# Redesigning a minibinder for a gluconate 2-dehydrogenase subunit 3 family protein

Target sequence: MSLNDAQTLTLSLLADQVVPPSEAHGVPGAGDPAIVAAIIGDAGPRLPRLARALAQLDELAITAHGVPFAELAADQREPVALAFRETHTASAGLVETLTTQCYYRDDRVMVSLGLEARAPHPSGYEVEQGDWSLLDPVRNRSALYRKA

Starting binder sequence: MSEELEEVVRTRSDEEVKEVFIERLLEGRVSPEVRERLRRKLRLVFELILEHIGARFRALGRRPPREERWFLPYAAAEGVLEKILEQIRRRRR

Modelled complex:
Amino acid sequence: MSLNDAQTLTLSLLADQVVPPSEAHGVPGAGDPAIVAAIIGDAGPRLPRLARALAQLDELAITAHGVPFAELAADQREPVALAFRETHTASAGLVETLTTQCYYRDDRVMVSLGLEARAPHPSGYEVEQGDWSLLDPVRNRSALYRKA
Amino acid sequence: MSEELEEVVRTRSDEEVKEVFIERLLEGRVSPEVRERLRRKLRLVFELILEHIGARFRALGRRPPREERWFLPYAAAEGVLEKILEQIRRRRR
């Protein structure tokens, strides 16, 4: 089972309500296609529940404005997303949890937080590990890189 | 979120919740040899996540309930930890 194109667009727009793009840091919002694909993949057996959540969101949009969520103007989406959170708390929680997990796992987001998202080839080489460069190097150096 | 973690959020101070959450994130995922190093890393990561998510709630004008204030940071920290562990495994190959 997978989401169709309309459902994927709705999820993308809802995910951007959860974590909007950050112009200051040059990172996408959670509606980015790679992040949305990760959300769908991580849903796994919960994918029917995710699809139900998107249908509930659409029902709210239709009730409030006569069109599904993806057809709302940008300034209309925020109030409907808030109403969704208030009215369908469990469904909104599912979306928010998946969205948040996948967003903060994304390489671009980790770089913007000061966490390097590198995967150097570890066999045969001693290289500075990128994820350790964001910590206090004196107090937390890895054994493979440690020169002291 | 387990009932145990919900009880911790409801009854403990912010600092206690953070430490309990960090230990739960490490449980069953991290060998004893690197656990203290990753614990220290997760404390820094958790502080960054809490600031980032807190700023978002403030920009939206929201005052979420205490449970919601902790569930999203936990999910975020889990995502970061999964990526860090993947990177460590790839470096060991």
């Amino acid at each position: 089972m997978s989401l169709n194109d309309a459902q994927t667009l709705t999820l993308s727009l809802l995910a951007d309500q959860v974590v909007p793009p950050s112009e200051a840091h040059g990172v996408p919002g959670a509606g980015d296609p790679a992040i949305v694909a990760a959300i769908i993949g991580d849903a796994g057996p919960r994918l029917p529940r995710l699809a139900r959540a998107l249908a509930q969101l659409d029902e709210l949009a239709i009730t409030a404005h006569g069109v599904p969520f993806a057809e709302l103007a940008a300034d209309q989406r925020e109030p409907v997303a808030l109403a969704f959170r208030e009215t369908h708390t469990a469904s909104a929680g599912l979306v928010e949890t998946l969205t948040t997990q996948c967003y903060y796992r994304d390489d671009r987001v980790m770089v913007s937080l000061g966490l390097e998202a590198r995967a150097p080839h570890p066999s045969g080489y001693e290289v500075e590990q990128g994820d350790w460069s964001l910590l206090d190097p004196v107090r937390n150096r890895s054994a493979l890189y440690r020169k002291a | 979120m387990s009932e145990e973690l919900e009880e911790v959020v409801r009854t403990r101070s912010d600092e206690e919740v953070k430490e309990v959450f960090i230990e739960r994130l490490l449980e069953g995922r991290v060998s004893p040899e690197v656990r203290e190093r990753l614990r220290r890393k997760l404390r820094l990561v958790f502080e960054l996540i809490l600031e980032h998510i807190g700023a978002r709630f403030r920009a939206l004008g929201r005052r979420p309930p205490r449970e919601e204030r902790w569930f999203l940071p936990y999910a975020a920290a889990e995502g970061v930890l999964e990526k860090i562990l993947e990177q460590i495994r790839r470096r060991r190959r």

The target is a gluconate 2-dehydrogenase subunit 3 family protein from Pseudomonadota, or possibly one domain of it. The 93-residue binder lays its third and fourth helices across a site centred on target Tyr104. Around that ring, the target offers nonpolar side chains (Val18, Met110, Leu115), polar ones (Thr100, Gln101) and charges (Arg85, Glu96, Arg105, Asp107).

All structures and outcomes here are computed predictions, so real binding may differ. Each variant is made from the working design, the best so far, and compared with it. Replacements are always in the binder, and target residues are labelled as such.

## Ala76Val/Lys83His

On helix 4, Ala76 rests against target Tyr104, while Lys83 lies along target Arg105 and Met110 and forms a salt bridge with target Asp107. Replacing them with valine and histidine yields a looser predicted binder. The binder sits differently, Val76 also meets target Thr100 and Gln101, and the salt bridge is gone. Crowding or the lost charge could be responsible.

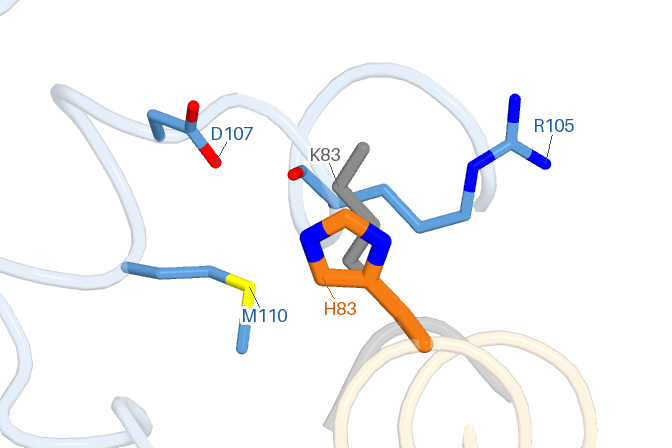
Lys83His by target Arg105, Asp107 and Met110, with the old binder laid onto the new pose, the old side chain gray, the new one orange and the target blue. Each close-up shows one of several predicted models, with close polar atoms joined by dashes; some don't hold up in repeat predictions, and the text doesn't count them.

## Arg37Leu/Glu68Asn

Arg37, on helix 3, has no stable partner. Glu68, on helix 4, pairs with target Arg85 but lies near the like charge of target Glu96. The variant is predicted to bind less strongly, and the model cannot place it reliably. Losing the charge pair is one possible cause.

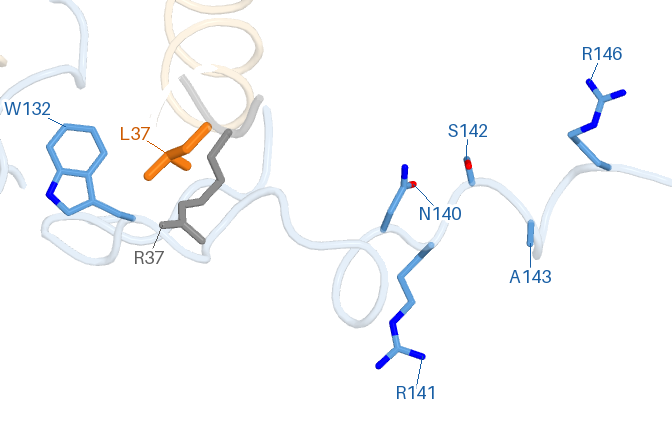
Arg37Leu with target Trp132, Asn140, Arg141 and Arg146.

## Ile53Leu/Glu82Phe

Ile53, on helix 3, touches target Tyr104, and Glu82, on helix 4, forms a salt bridge with target Arg105. Set against the working design, this variant is a weaker predicted binder. Its placement is uncertain, but phenylalanine cannot keep the salt bridge, and leucine's different branching may fit the target ring less well.

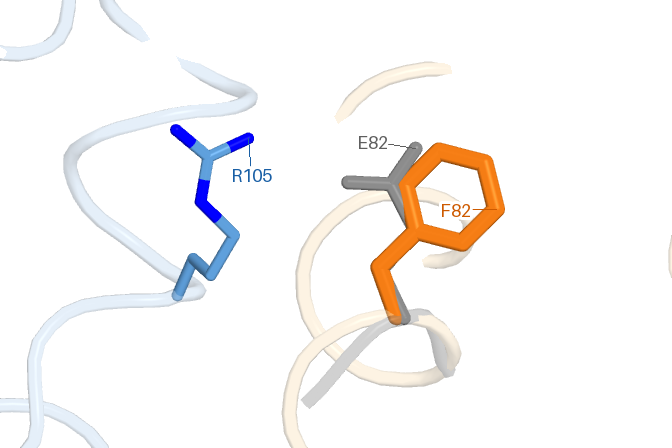
Glu82Phe by target Arg105, with the variant laid onto the earlier pose.

## Lys41Ala/His52Leu/Ile53Asp

Along helix 3, Lys41 touches target Trp132, while His52 and Ile53 both meet target Tyr104, the histidine through a hydrogen bond as well. Predicted affinity after these replacements is greatly reduced, and no dependable pose emerges. Removing a hydrogen bond while putting a charge against the ring seems costly, though the three effects cannot be separated.

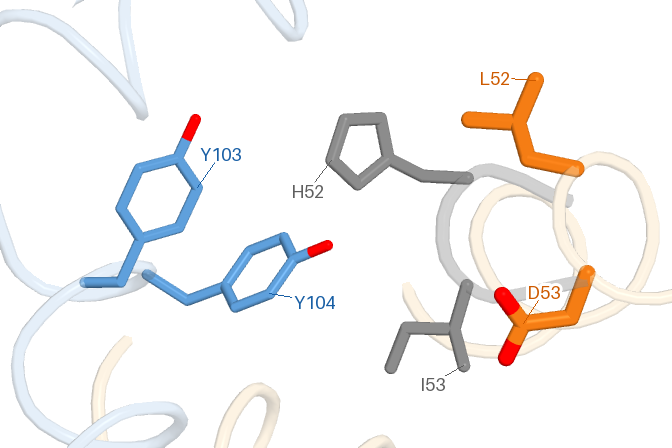
His52Leu/Ile53Asp by target Tyr103 and Tyr104, with the variant laid onto the earlier pose.

## Arg37Thr

Arg37, which holds no lasting contact, becomes a small polar threonine. Predicted binding appears unchanged, so the starting binder remains the working design. The pose shifts, but Thr37 finds no partner either, suggesting that the arginine contributes little.

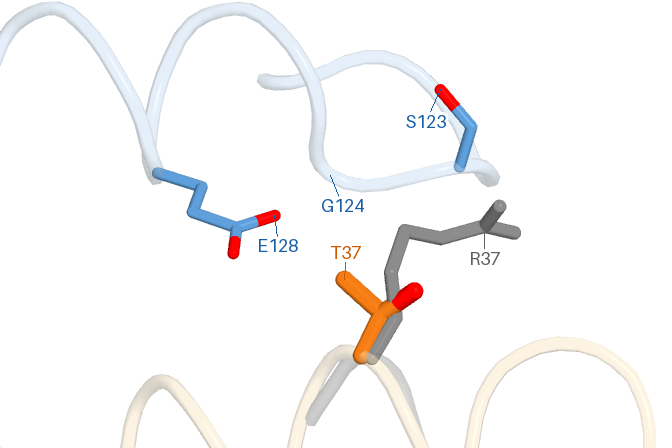
Arg37Thr with target Ser123, Gly124 and Glu128, the old binder laid onto the new pose.

## Arg62Ile/Lys83Met

Arg62, in the loop between helices 3 and 4, leans on target Arg85 despite their like charges. Lys83 pairs with target Asp107. With both made nonpolar, the predicted interface is far worse, and the binder has no clear placement. Both variants that replace Lys83 fare badly, hinting that its charge matters, although neither tests it alone.

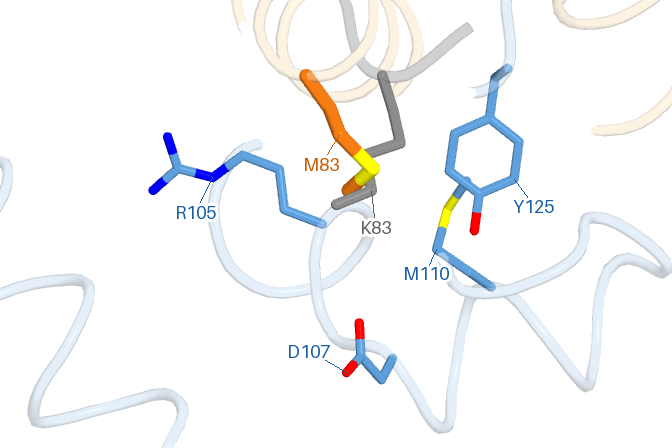
Lys83Met with target Arg105, Asp107, Met110 and Tyr125.

## Arg37Pro/Ala75Ile

Arg37 has no regular partner, and Ala75, on helix 4, touches target Thr100. Proline and isoleucine here yield a much tighter predicted binder, which becomes the working design.

Ile75 lies against target Thr97 and Gln101, while Pro37 makes no lasting contact. As the pose shifts, Arg62 gains a salt bridge to target Glu96, Leu72 reaches target Thr100, and Glu78 loses its hydrogen bond to target Gln101. Isoleucine may cover the carbon-rich parts of its polar neighbours better than alanine can, but proline could also contribute by reshaping helix 3.

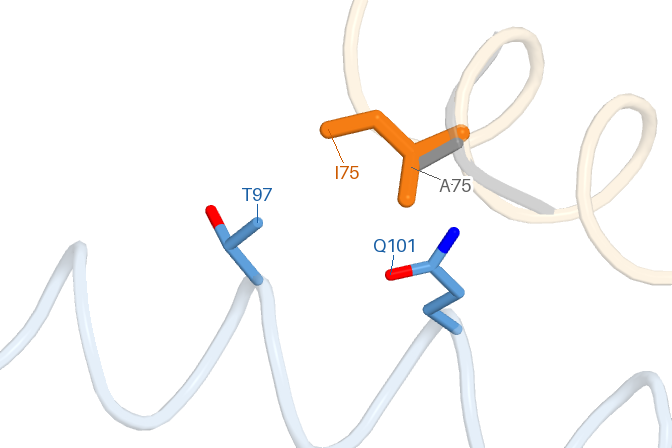
Ala75Ile by target Thr97 and Gln101, the old binder laid onto the new pose.

## Phe57Trp

Phe57, on helix 3, only grazes target Glu96. In the model, the tryptophan variant binds far less strongly. Trp57 holds no stable contact, and Ile49 slides from target Leu115 to target Tyr104. The larger ring seems to disturb how the helix sits while adding nothing itself.

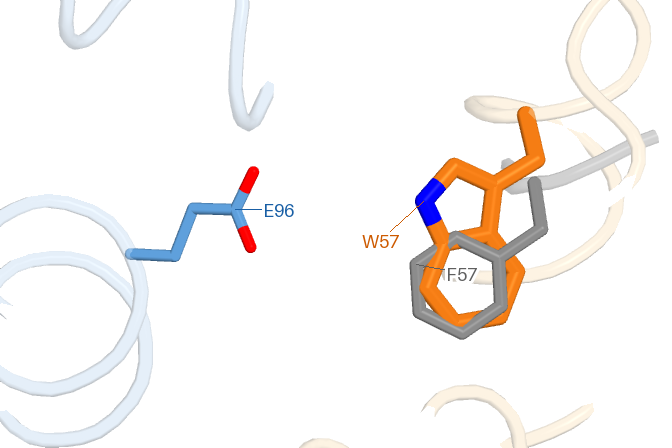
Phe57Trp with target Glu96.

## Arg92Phe

Arg92, near the end of helix 4, has no consistent contact with the target. The phenylalanine variant is a weaker predicted binder than the working design. Phe92 does reach target Trp132 in a shifted pose, so the contacts do not explain the decline.

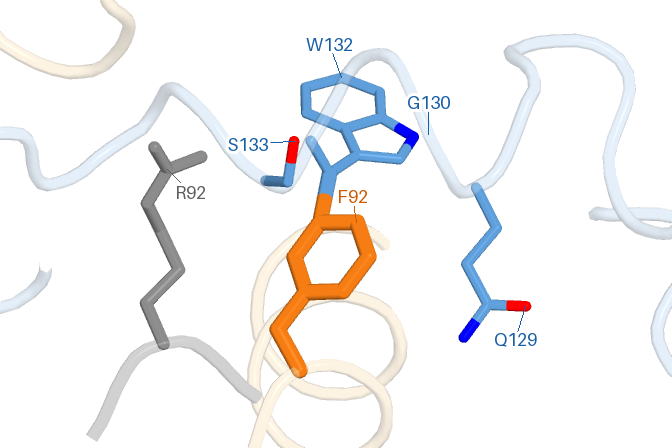
Arg92Phe by target Gln129, Gly130, Trp132 and Ser133, the old binder laid onto the new pose.

## Lys41Glu

Lys41 now touches target Leu135, and glutamate reverses its charge. Expected affinity falls sharply. The binder adopts a different pose, with Glu41 against target Pro120. A negative charge may be unwelcome near the loop carrying target Glu116.

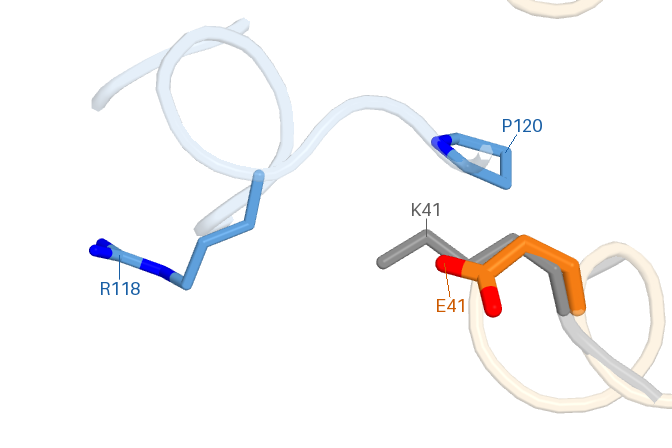
Lys41Glu by target Arg118 and Pro120, the old binder laid onto the new pose.

## Leu60Gln

Leu60, late in helix 3, brushes target Gln17 and Val18. Predicted binding improves with glutamine, and the replacement is carried forward. Gln60 hydrogen-bonds to the backbone of both target residues, and Val80 regains contact with target Tyr104. The amide probably satisfies exposed backbone groups that leucine could only cover.

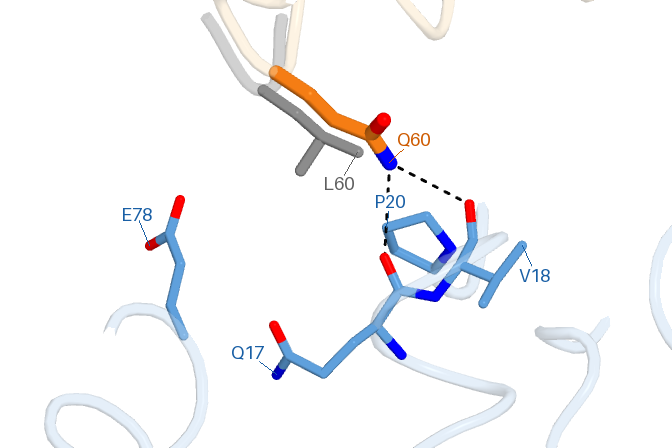
Leu60Gln with target Gln17, Val18, Pro20 and Glu78.

## Val34Tyr/Lys41Tyr/Ala76Gly

Val34, on helix 3, has no stable partner, Lys41 now skims target Leu115 and Glu116, and Ala76 rests on target Tyr104. The variant's predicted interface is about equal to that of the working design, so it is not kept.

Tyr34 meets target His121 and Pro122, and Tyr41 hydrogen-bonds to the backbone of target Glu116. However, Gly76 hardly reaches target Tyr104, and Arg56 loses a salt bridge to target Glu96. Gains from the tyrosines may be cancelled by glycine, which offers less surface and supports a helix poorly.

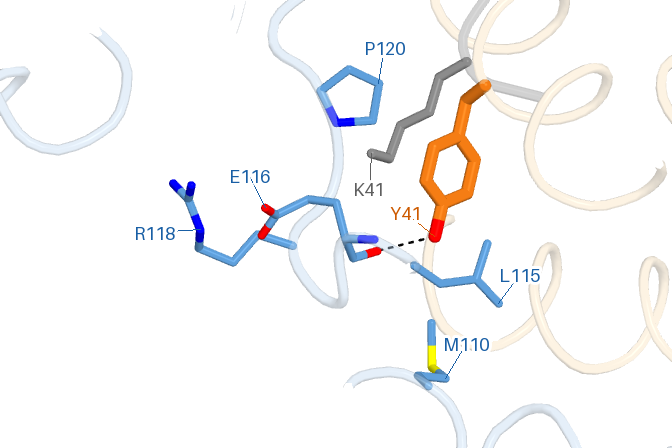
Lys41Tyr with target Leu115, Glu116, Arg118 and Pro120.

## Ile53Pro/Phe57Ile

Ile53 sits against target Tyr104, and Phe57 lightly contacts target Glu96. Replacing both yields a far looser predicted binder. Pro53 loses the ring, Ile57 meets target Leu82, and Arg56 parts from target Val19 and Glu96. A proline this deep in helix 3 probably distorts a stretch that carries several central contacts.

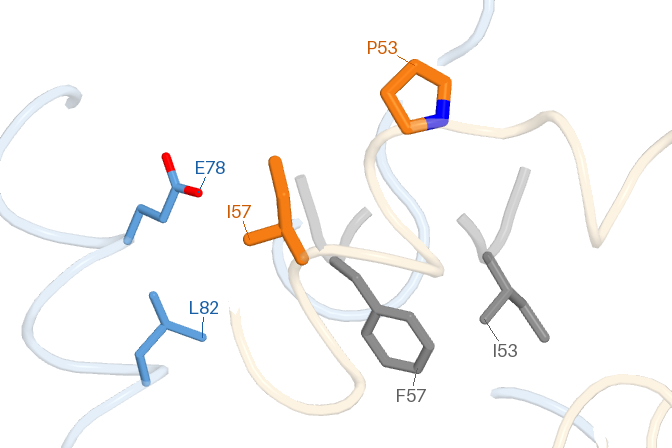
Ile53Pro/Phe57Ile with target Glu78 and Leu82, the old binder laid onto the new pose.

## Gly79Tyr/Gln87Val

On helix 4, Gly79 just reaches target Arg105, and Gln87 grazes target Ala117 and Ala119. The variant is expected to bind much less strongly. Tyr79 hydrogen-bonds to target Asp107 and the backbone of target Arg105, but Arg56 and Leu72 lose contacts with target Glu96. The added bulk may win local contacts by levering the binder away elsewhere.

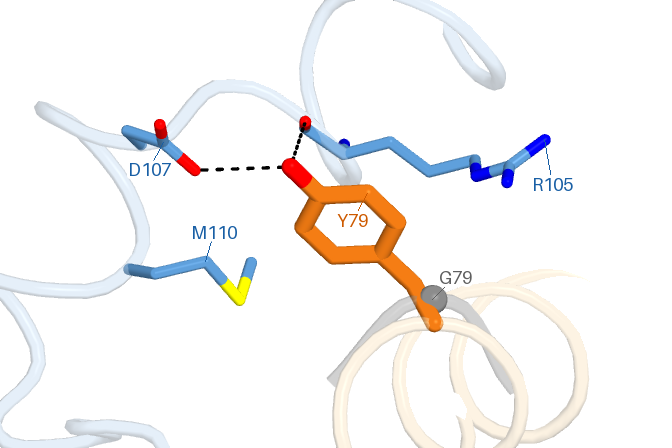
Gly79Tyr by target Arg105, Asp107 and Met110, the old binder laid onto the new pose.

## Glu33Arg/Leu72Val

Glu33, on helix 3, has no lasting partner, while Leu72, on helix 4, spans target Glu96 and Thr100. Against the working design, this variant is a weaker modelled binder. Arg33 finds no partner, Val72 scarcely reaches target Thr100, and Arg56 again loses its salt bridge. Valine may be too short, though the charge reversal could also matter.

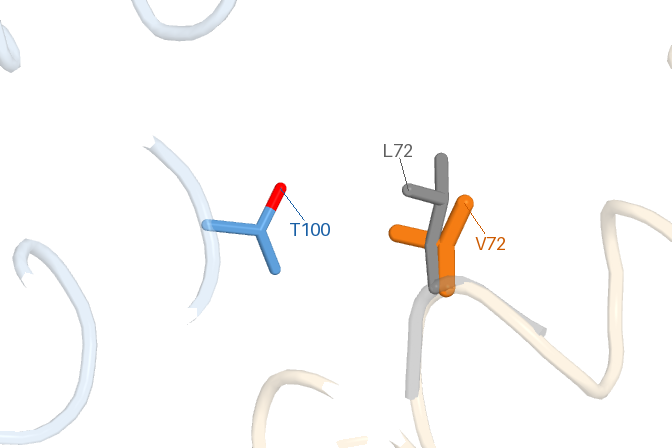
Leu72Val by target Thr100, the old binder laid onto the new pose.

## Lys41Tyr/Leu48Ala

On helix 3, Lys41 skims target Leu115 and Glu116, and Leu48 leans on target Leu115. Predicted affinity improves, and both replacements join the working design.

Tyr41 again lies against target Glu116 and bonds to its backbone. Ala48 still touches target Leu115, and Lys83 gains a hydrogen bond to the backbone of target Arg105. Tyrosine's ring and hydroxyl seem to suit the target loop. Its earlier neutral outing may reflect the accompanying glycine, or the smaller Ala48 may supply the benefit here.

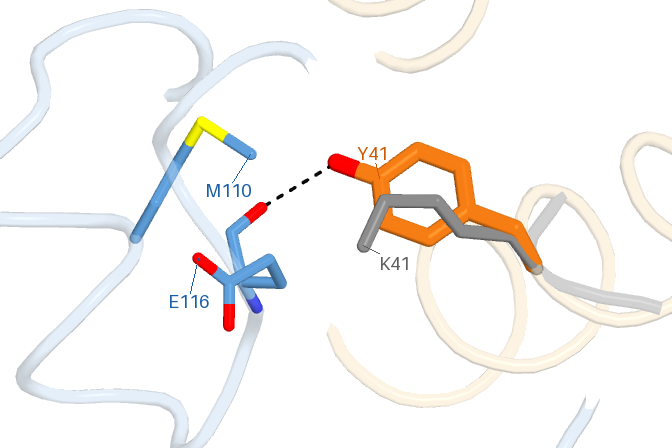
Lys41Tyr with target Met110 and Glu116, the old binder laid onto the new pose.

## Val34Tyr/Leu50Tyr/Ile84Ala

Val34 and Leu50, on helix 3, make no stable target contact, while Ile84, on helix 4, touches target Arg118 and Ala119. Computed binding improves, and all three replacements are kept.

Tyr34 settles on target His121 and Pro122, and neighbouring Glu33 uses its backbone to hydrogen-bond with target Ser123. Ala84 retains target Ala119, and Tyr50 has no regular target partner. Aromatic rings often stack well on proline, making Tyr34 a plausible contributor, but no variant isolates it.

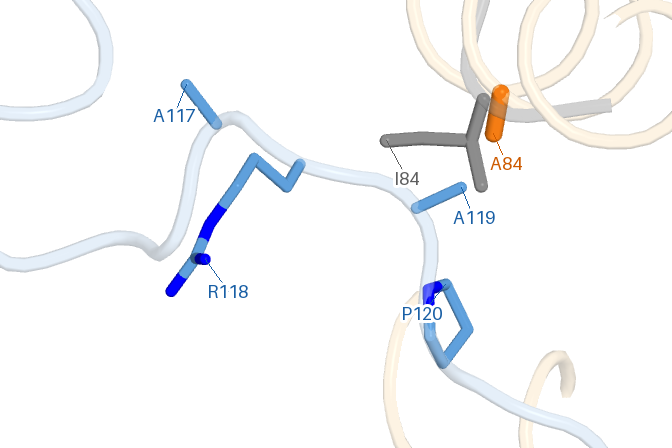
Ile84Ala with target Ala117, Arg118, Ala119 and Pro120.

## Ala76Tyr

Ala76 presents only a methyl group to target Tyr104. With tyrosine in its place, the predicted interface is far worse. Tyr76 touches target Thr100, Gln101 and Tyr104, hydrogen-bonding to the threonine, but Arg56 loses its salt bridge and Gln60 its bond to target Val18. The ring probably takes up more room than this central position allows.

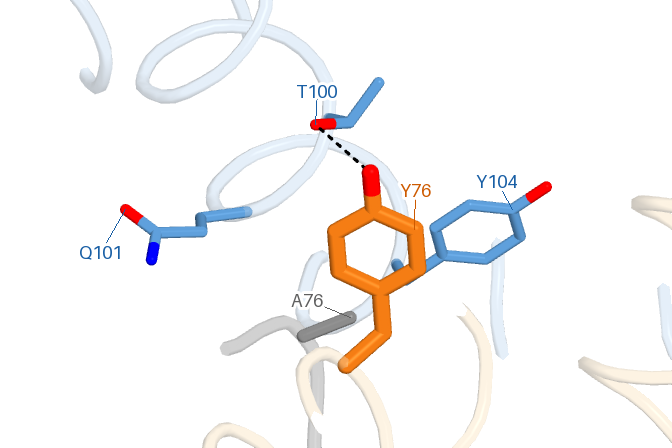
Ala76Tyr with target Thr100, Gln101 and Tyr104.

## The resulting design

The best design carries Val34Tyr/Arg37Pro/Lys41Tyr/Leu48Ala/Leu50Tyr/Leu60Gln/Ala75Ile/Ile84Ala. It is predicted to bind far better than the starting binder, and its interface is modelled with confidence.

Final binder sequence: MSEELEEVVRTRSDEEVKEVFIERLLEGRVSPEYREPLRRYLRLVFEAIYEHIGARFRAQGRRPPREERWFLPYIAAEGVLEKALEQIRRRRR

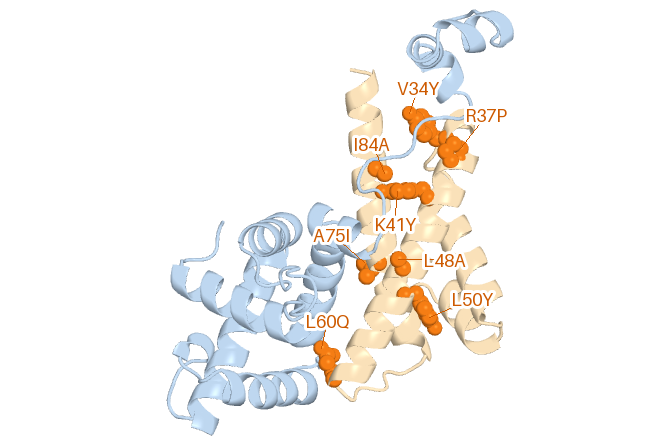
The final complex, with the target pale blue, the binder pale orange and side chains that differ from the start as orange spheres.

## What this target wants from a binder

The predictions favor a snug centre around target Tyr104, built from nonpolar Ile49 and Ile53, hydrogen-bonding His52 and Arg56, and a small Ala76. Beside it, they favor larger aliphatic side chains, Leu72 and Ile75, over the target helix from Glu96 to Gln101. Positive charges complement the acids: Arg56 and Arg62 pair with target Glu96, and Lys83 with target Asp107.

At the edges, the favored designs engage the target's backbone. Gln60 does so at target Val18 and is the only gain traced to a single replacement. At the other end, Tyr34, Pro37 and Tyr41 lay rings along the target loop from Glu116 to Pro122, while Gln87 and Arg91 hydrogen-bond to its backbone.

The predictions argue against glutamate at binder position 41, tryptophan at 57, tyrosine at 76 and phenylalanine at 92. Combined replacements also cast doubt on charge or proline at 53, a shorter side chain at 72, bulk at 79 and removing the lysine at 83. Several weaker predicted binders make attractive new contacts, so a replacement is best judged by what happens across the whole interface.